The target was a secreted protein from Nonomuraea, or possibly one domain of it.

Target sequence: MQTTWRRIQAGAAAVGAAAAITFGVPAEAQAAVGWLHFSGHDSVLDPPKGCHRMWAPEMTVVNNTDATVSFYGDVECFTNATAIIHSGKQGPVRKLTQSYLVWR

Starting binder, a 76-residue helical miniprotein: MSEAERKVRRQYLERRRRGFSPAEILEFLETLEEAQEGFFRERMEREDPRAVRRELRELRRGFRRYKAEAAREAAQ

A model of the two together, with the target as the first chain:
């Protein structure tokens, strides 16, 4: 259970995902800057680079971050993306999401 | 090529098809590789670590190959 949808990601920046903190300095670990909004789910501020777990049926995503975000039906960001939402864009994710990748 | 390498190739080709630059694809592959290594580390605690290490080795070969490809294209 090392996903970003928990309080750890939405809470204090100093206690982001435990695994991510262990792997690097938060400012040096590279996080996107800005808000990632999901219809029906809590928004994420400054999402860290990498794969994040969530469970979301069909939704609309607003990517107000400076990074591209891609969405996946598996839990490891390692199948074909079901949606790719570029920085500053929004769009539907029409399949169940179990993970999303914050890149660049 | 192994199934693990084929999976990485698919992700690489999908991004090329969608028009990402070679530099953007390299950043994508580095991001995905780091995430996958984390998941394999977790699996080693719950599965046979010898089998998981073999899978990870094959996956690393795939990332190495397509990161090198993207890096060569970015230098052009």
């Amino acid at each position: 259970m090392q996903t970003t949808w928990r309080r750890i990601q939405a809470g204090a920046a100093a206690v982001g995902a435990a695994a991510a903190i262990t792997f690097g300095v938060p400012a040096e670990a590279q996080a996107a800057v800005g808000w990632l909004h999901f219809s029906g789910h809590d928004s994420v501020l400054d999402p860290p680079k990498g794969c994040h777990r969530m469970w979301a049926p069909e939704m609309t995503v607003v990517n107000n971050t400076d990074a591209t975000v891609s969405f996946y039906g598996d839990v490891e960001c390692f199948t074909n993306a079901t949606a790719i939402i570029h920085s500053g864009k929004q769009g539907p994710v029409r399949k169940l999401t179990q993970s999303y990748l914050v890149w660049r | 090529m192994s199934e693990a390498e084929r999976k990485v190739r698919r992700q690489y080709l999908e991004r090329r098809r969608r028009g990402f630059s070679p530099a953007e694809i390299l950043e994508f592959l580095e991001t995905l590789e780091e995430a996958q290594e984390g998941f394999f580390r977790e699996r080693m605690e719950r599965e046979d670590p010898r089998a998981v290490r073999r899978e990870l080795r094959e996956l690393r070969r795939g990332f190495r190959r397509y990161k090198a490809e993207a890096a060569r294209e970015a230098a052009q």

The target site combined strand residues, including C51, Y72, I84 and L101, with loop residues, including K49, V75 to A81, H86, W103 and R104. All structures and effects here were computed by structure prediction and interface scoring, and none was confirmed by experiment. Each step mutated the template, meaning the best design up to that point.

## Step 1: Positions 7, 16 and 40

K7->R, R16->K and F40->M together scored far above the starting design and became the template. The binder, previously without a reliable placement, now laid R7 against target F78 and hydrogen-bonded to its backbone. Binder K16 and M40 made no lasting target contact, but no mutation could be credited separately.

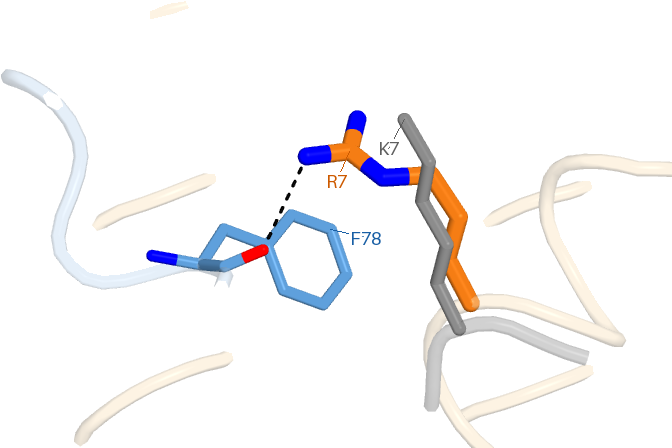
K7->R beside target F78, with the old side chain gray, the new one orange and target residues blue. The close-ups each come from a single predicted structure, whose polar contacts are dashed; the text goes by what most predictions agree on, which may be fewer bonds.

## Step 2: Positions 7 and 15

The reversion R7->K, paired with R15->D, was predicted to bind far better, and both were carried forward. K7 still leaned on target F78, without the hydrogen bond, while position 15 traded a hydrogen bond to target Y72 for a glancing contact with W103.

Elsewhere, binder E27 replaced E30 as the salt-bridge partner of target R104, and binder T31 gained a hydrogen bond to the target's W103 backbone. Binder Q11 and E14 stopped packing against target T79 and N80, respectively. The benefit may therefore have come from better seating of helix 2.

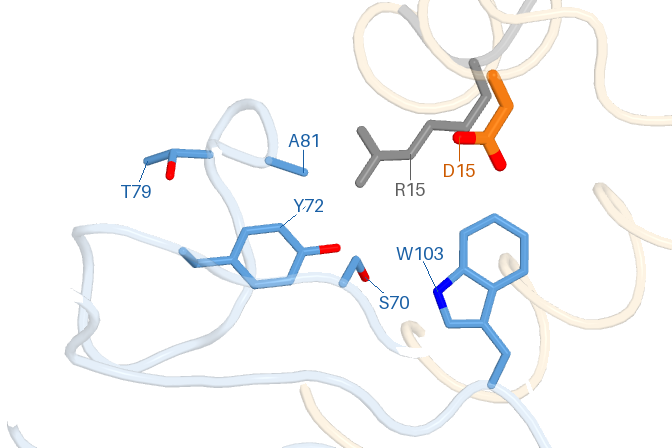
R15->D with target Y72, A81 and W103.

## Step 3: Positions 15, 31 and 35

D15->Y, T31->I and A35->W scored far below the template, leaving no dependable binding geometry. Isoleucine lacks the hydroxyl with which T31 could bond to the target's W103 backbone, and tryptophan may have been too large where A35 had grazed target C51.

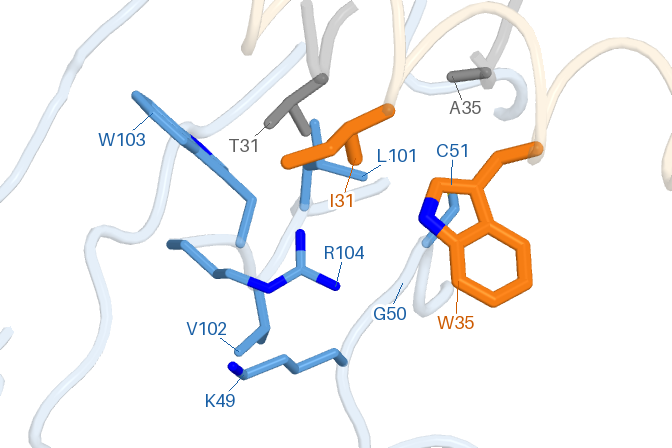
T31->I and A35->W with target K49, C51, L101 and W103.

## Step 4: Positions 10 and 18

R10->L with R18->P was expected to hurt greatly. R10 had only brushed target N80, but R18 had bonded to the target's A81 backbone and rested on its I84. Neither replacement held a contact, and the bonds to target N80 and R104 also went. Proline may additionally have distorted helix 1.

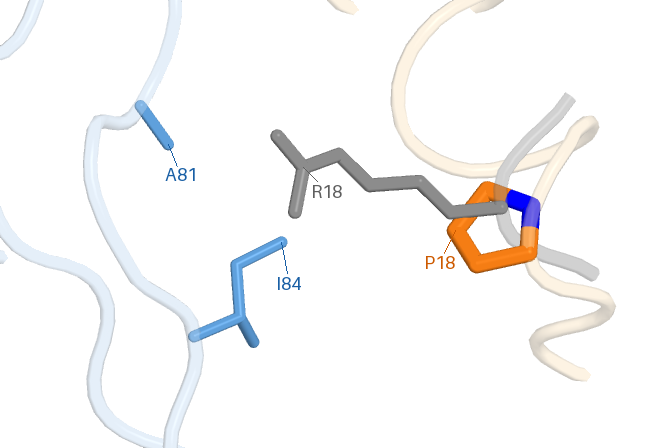
R18->P near target A81 and I84.

## Step 5: Positions 31 and 36

The variant with T31->Q and Q36->I was far inferior by the score and could not be placed reliably. Isoleucine cannot reproduce a side-chain hydrogen bond from Q36 to the target's E76 backbone. Glutamine, although polar, was perhaps too long for T31's place among target K49, L101 and W103.

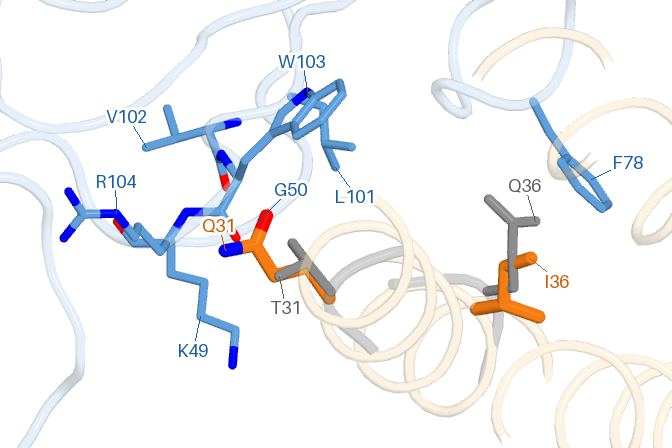
T31->Q and Q36->I overlaid on the template's pose, with target K49, F78, L101 and W103.

## Step 6: Positions 15 and 59

D15->Y and L59->A were predicted to be harmful. The tyrosine packed against target I84 and W103, but alanine lost leucine's contact with target F78. Binder Q11 also let go of target F78 and N80, and binder R18 lost its backbone bond. The new aromatic packing apparently did not offset these losses.

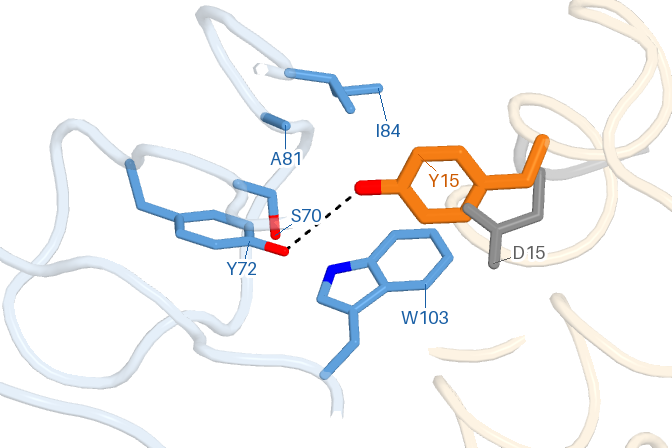
D15->Y with target Y72, I84 and W103.

## Step 7: Positions 11 and 63

With Q11->Y and F63->Y, the design was predicted to bind far worse. Q11 had packed against target F78 and bonded to N80, whereas Y11 bonded to the F78 backbone. Binder positions 32 and 63 lost touch with F78, and the bonds to target A81 and K49 disappeared, suggesting that the added bulk unsettled the wider interface.

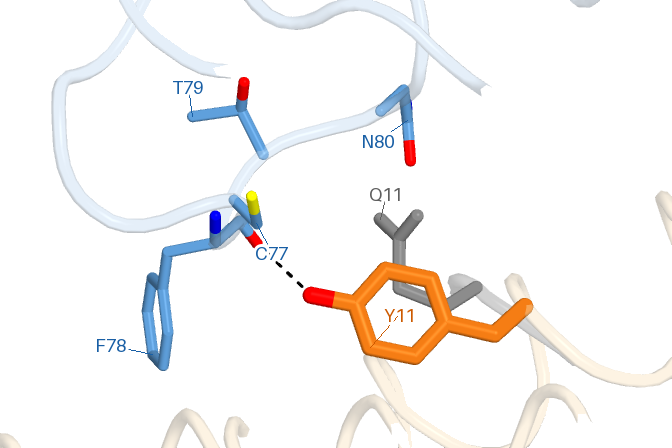
Q11->Y beside target C77, F78, T79 and N80.

## Step 8: Positions 24, 28 and 39

E24->I, F28->Y and F39->D scored far below the template, and no convincing complex emerged. E24 had scarcely reached the target, but F28 had covered target L101 and W103, and F39 had lain on target C51 and E76. Aspartate plausibly replaced that packing with repulsion from E76.

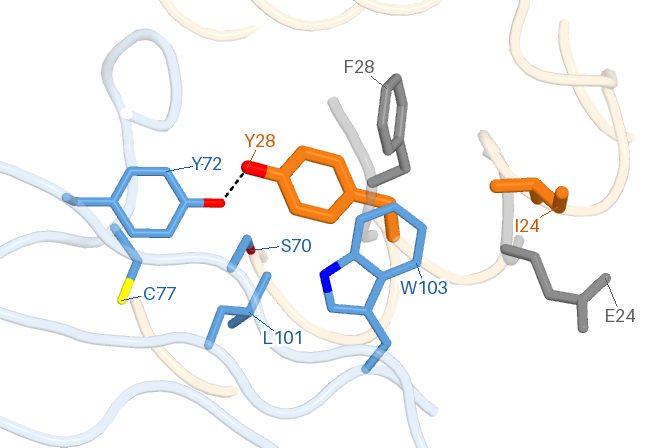
F28->Y and E24->I with target Y72, L101 and W103.

## Step 9: Positions 31 and 32

T31->E plus L32->M was predicted to be very harmful, with the binder's placement uncertain. Glutamate might have paired with target K49, yet like isoleucine and glutamine it is larger than threonine, hinting at limited room. Methionine may also have disturbed L32's fit against target C77 and F78.

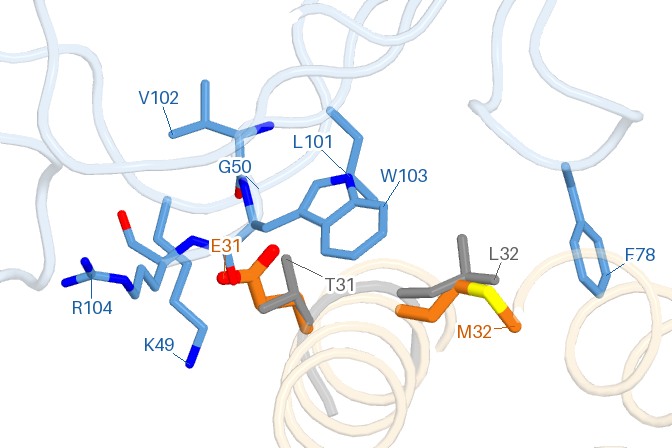
T31->E and L32->M superposed on the template's pose, with target K49, F78 and W103.

## Step 10: Positions 11, 18 and 35

Q11->T, R18->Y and A35->Y were expected to hurt severely and gave no trustworthy pose. The long polar side chains of Q11 and R18 had reached target N80 and the A81 backbone, which a short threonine and a rigid tyrosine probably could not match. Position 35 again gained bulk.

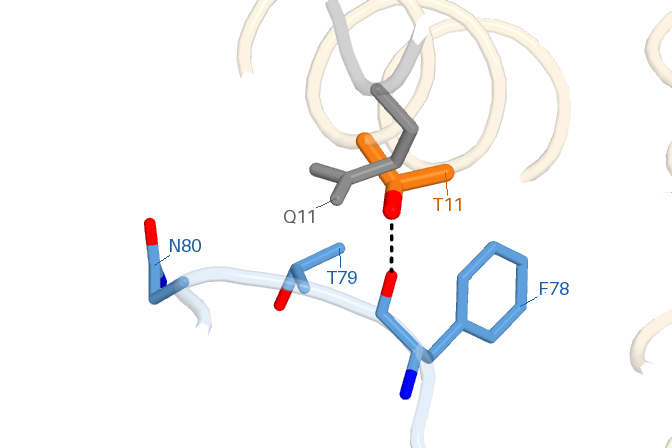
Q11->T beside target F78, T79 and N80.

## Step 11: Positions 14, 35 and 36

The combination of E14->G, A35->L and Q36->D was far inferior by the score, without a settled binding mode. E14 had held no target contact, although glycine can weaken a helix. Leucine may have crowded target C51, and aspartate lacks the amide that Q36 could offer the target's E76 backbone.

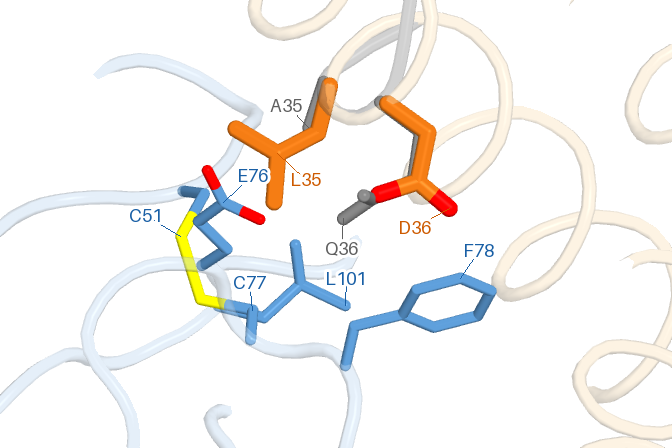
Q36->D and A35->L laid over the template's pose, with target C51, E76 and F78.

## Step 12: Positions 8 and 39

V8->I with F39->Y scored below the template. I8 packed more fully against target F78, and binder R10 picked up target N80. However, Y39 kept target E76 while losing C51, and binder Q11 and R18 lost their hydrogen bonds. The added hydroxyl may have suited the surface near C51 poorly.

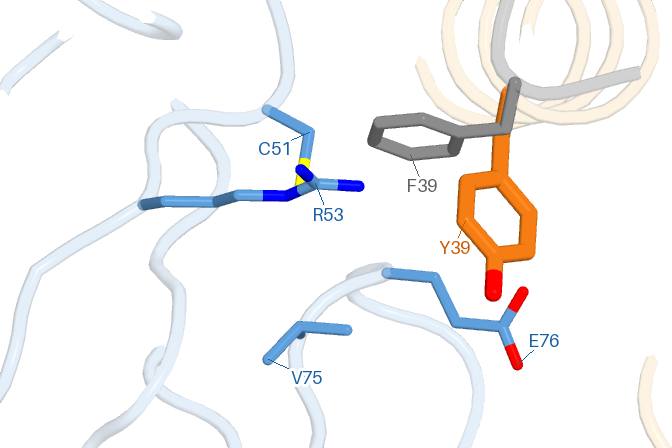
F39->Y with target C51, R53, V75 and E76.

## Step 13: Positions 18, 20 and 39

A design carrying R18->M, F20->L and F39->H was predicted to bind far worse. M18 retained target I84 but not the A81 bond, and L20 retained target W103 but not I84 or H86. H39 preserved phenylalanine's partners, so its contacts did not explain the drop. Bonds to target N80, W103 and R104 also vanished.

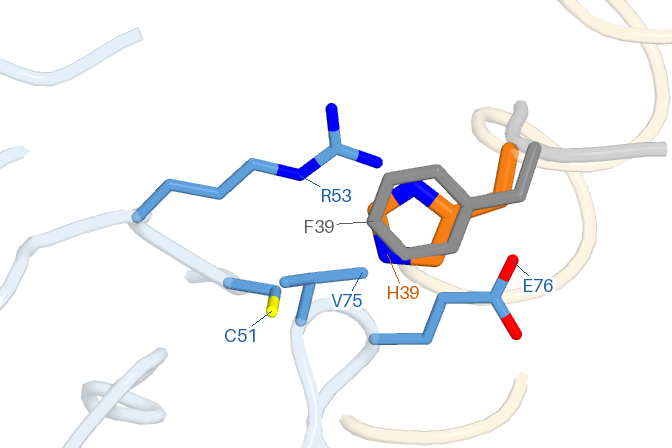
F39->H with target C51, R53, V75 and E76.

## Step 14: Positions 20, 27 and 28

F20->L, E27->S and F28->Y were predicted to be strongly harmful, and the binder found no reliable position. Serine removed the charge that had paired with target R104, leucine reduced the loop's packing surface, and tyrosine may have pushed a hydroxyl into the nonpolar contact with target L101 and W103.

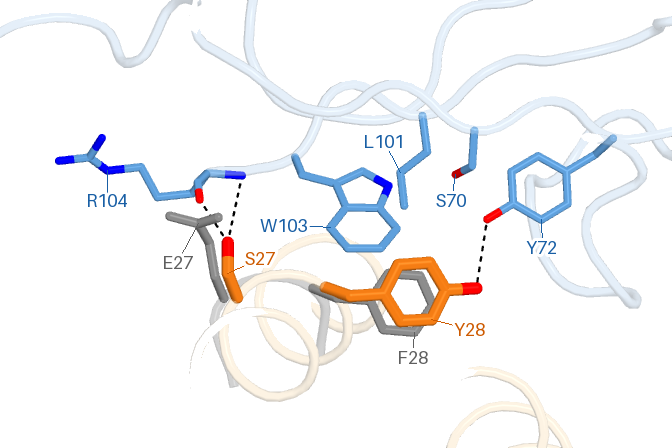
F28->Y and E27->S with target L101, W103 and R104.

## Step 15: Positions 7, 27 and 63

K7->F, E27->M and F63->M scored far below the template. In a shifted pose, F7 lay against target F78 and T79, while M27 touched target W103 and R104 without a salt bridge. Binder positions 11, 32 and 63 all left target F78, so the new packing seemed to come at the expense of the old.

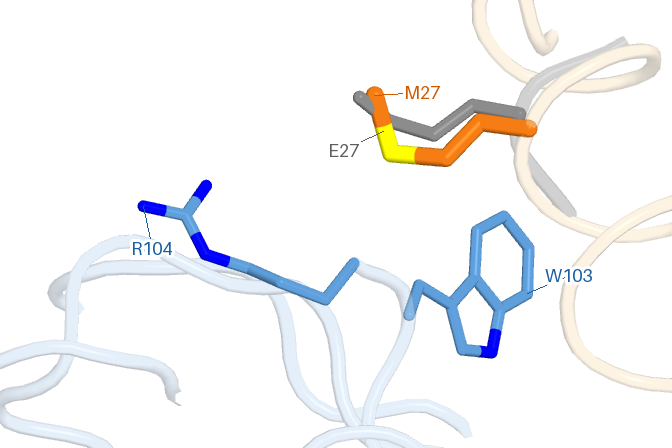
E27->M with target W103 and R104, the old binder overlaid on the new pose.

## Step 16: Positions 7 and 27

K7->F with E27->K was expected to hurt greatly. The binder moved, with F7 touching target W5 and F78. K27 still met target R104, but like charges replaced the salt bridge, a probable penalty. Binder T31 lost its backbone bond, and binder Q11 and L32 again left F78, possibly displaced by the new ring.

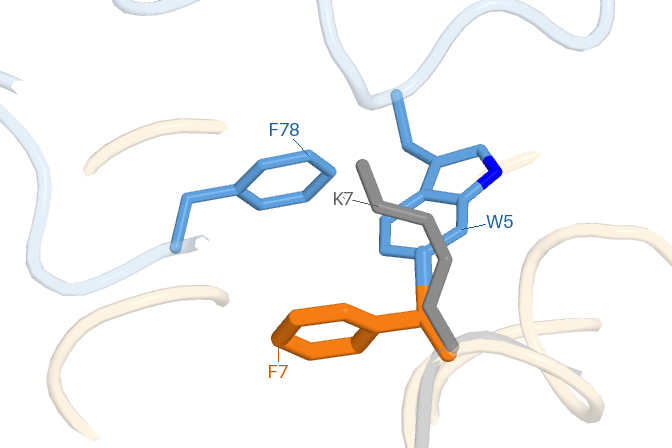
K7->F with target W5 and F78, the old binder overlaid on the new pose.

## What the predictions favored

The best design was the template from step 2, which differed from the start by R15->D, R16->K and F40->M. It scored far above the start and had a confidently predicted interface.

Final binder: MSEAERKVRRQYLEDKRRGFSPAEILEFLETLEEAQEGFMRERMEREDPRAVRRELRELRRGFRRYKAEAAREAAQ

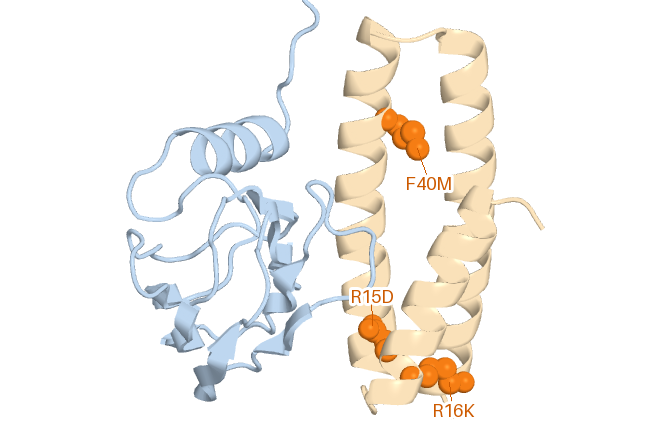
The final complex, with the target pale blue, the binder pale orange and side chains that differ from the start as orange spheres.

Because mutations always came in groups, preferences at single positions remained inferences. The predictions favored surrounding target F78 with binder leucines L32 and L59 and the flexible side chains of K7, Q11 and Q36. Binder phenylalanines supplied further packing: F20 on target I84, H86 and W103, F28 on target L101 and W103, and F39 on target C51 and E76.

They also favored acidic E27 and E34 opposite target R104 and K49, and hydrogen-bonding side chains of suitable length: Q11 to target N80, and R18, T31 and Q36 to the target backbone at A81, W103 and E76, respectively. They disfavored designs that enlarged binder positions 31 or 35, replaced those phenylalanines, placed a ring at 7, removed the negative charge at 27, or traded polar anchors for extra hydrophobic contact.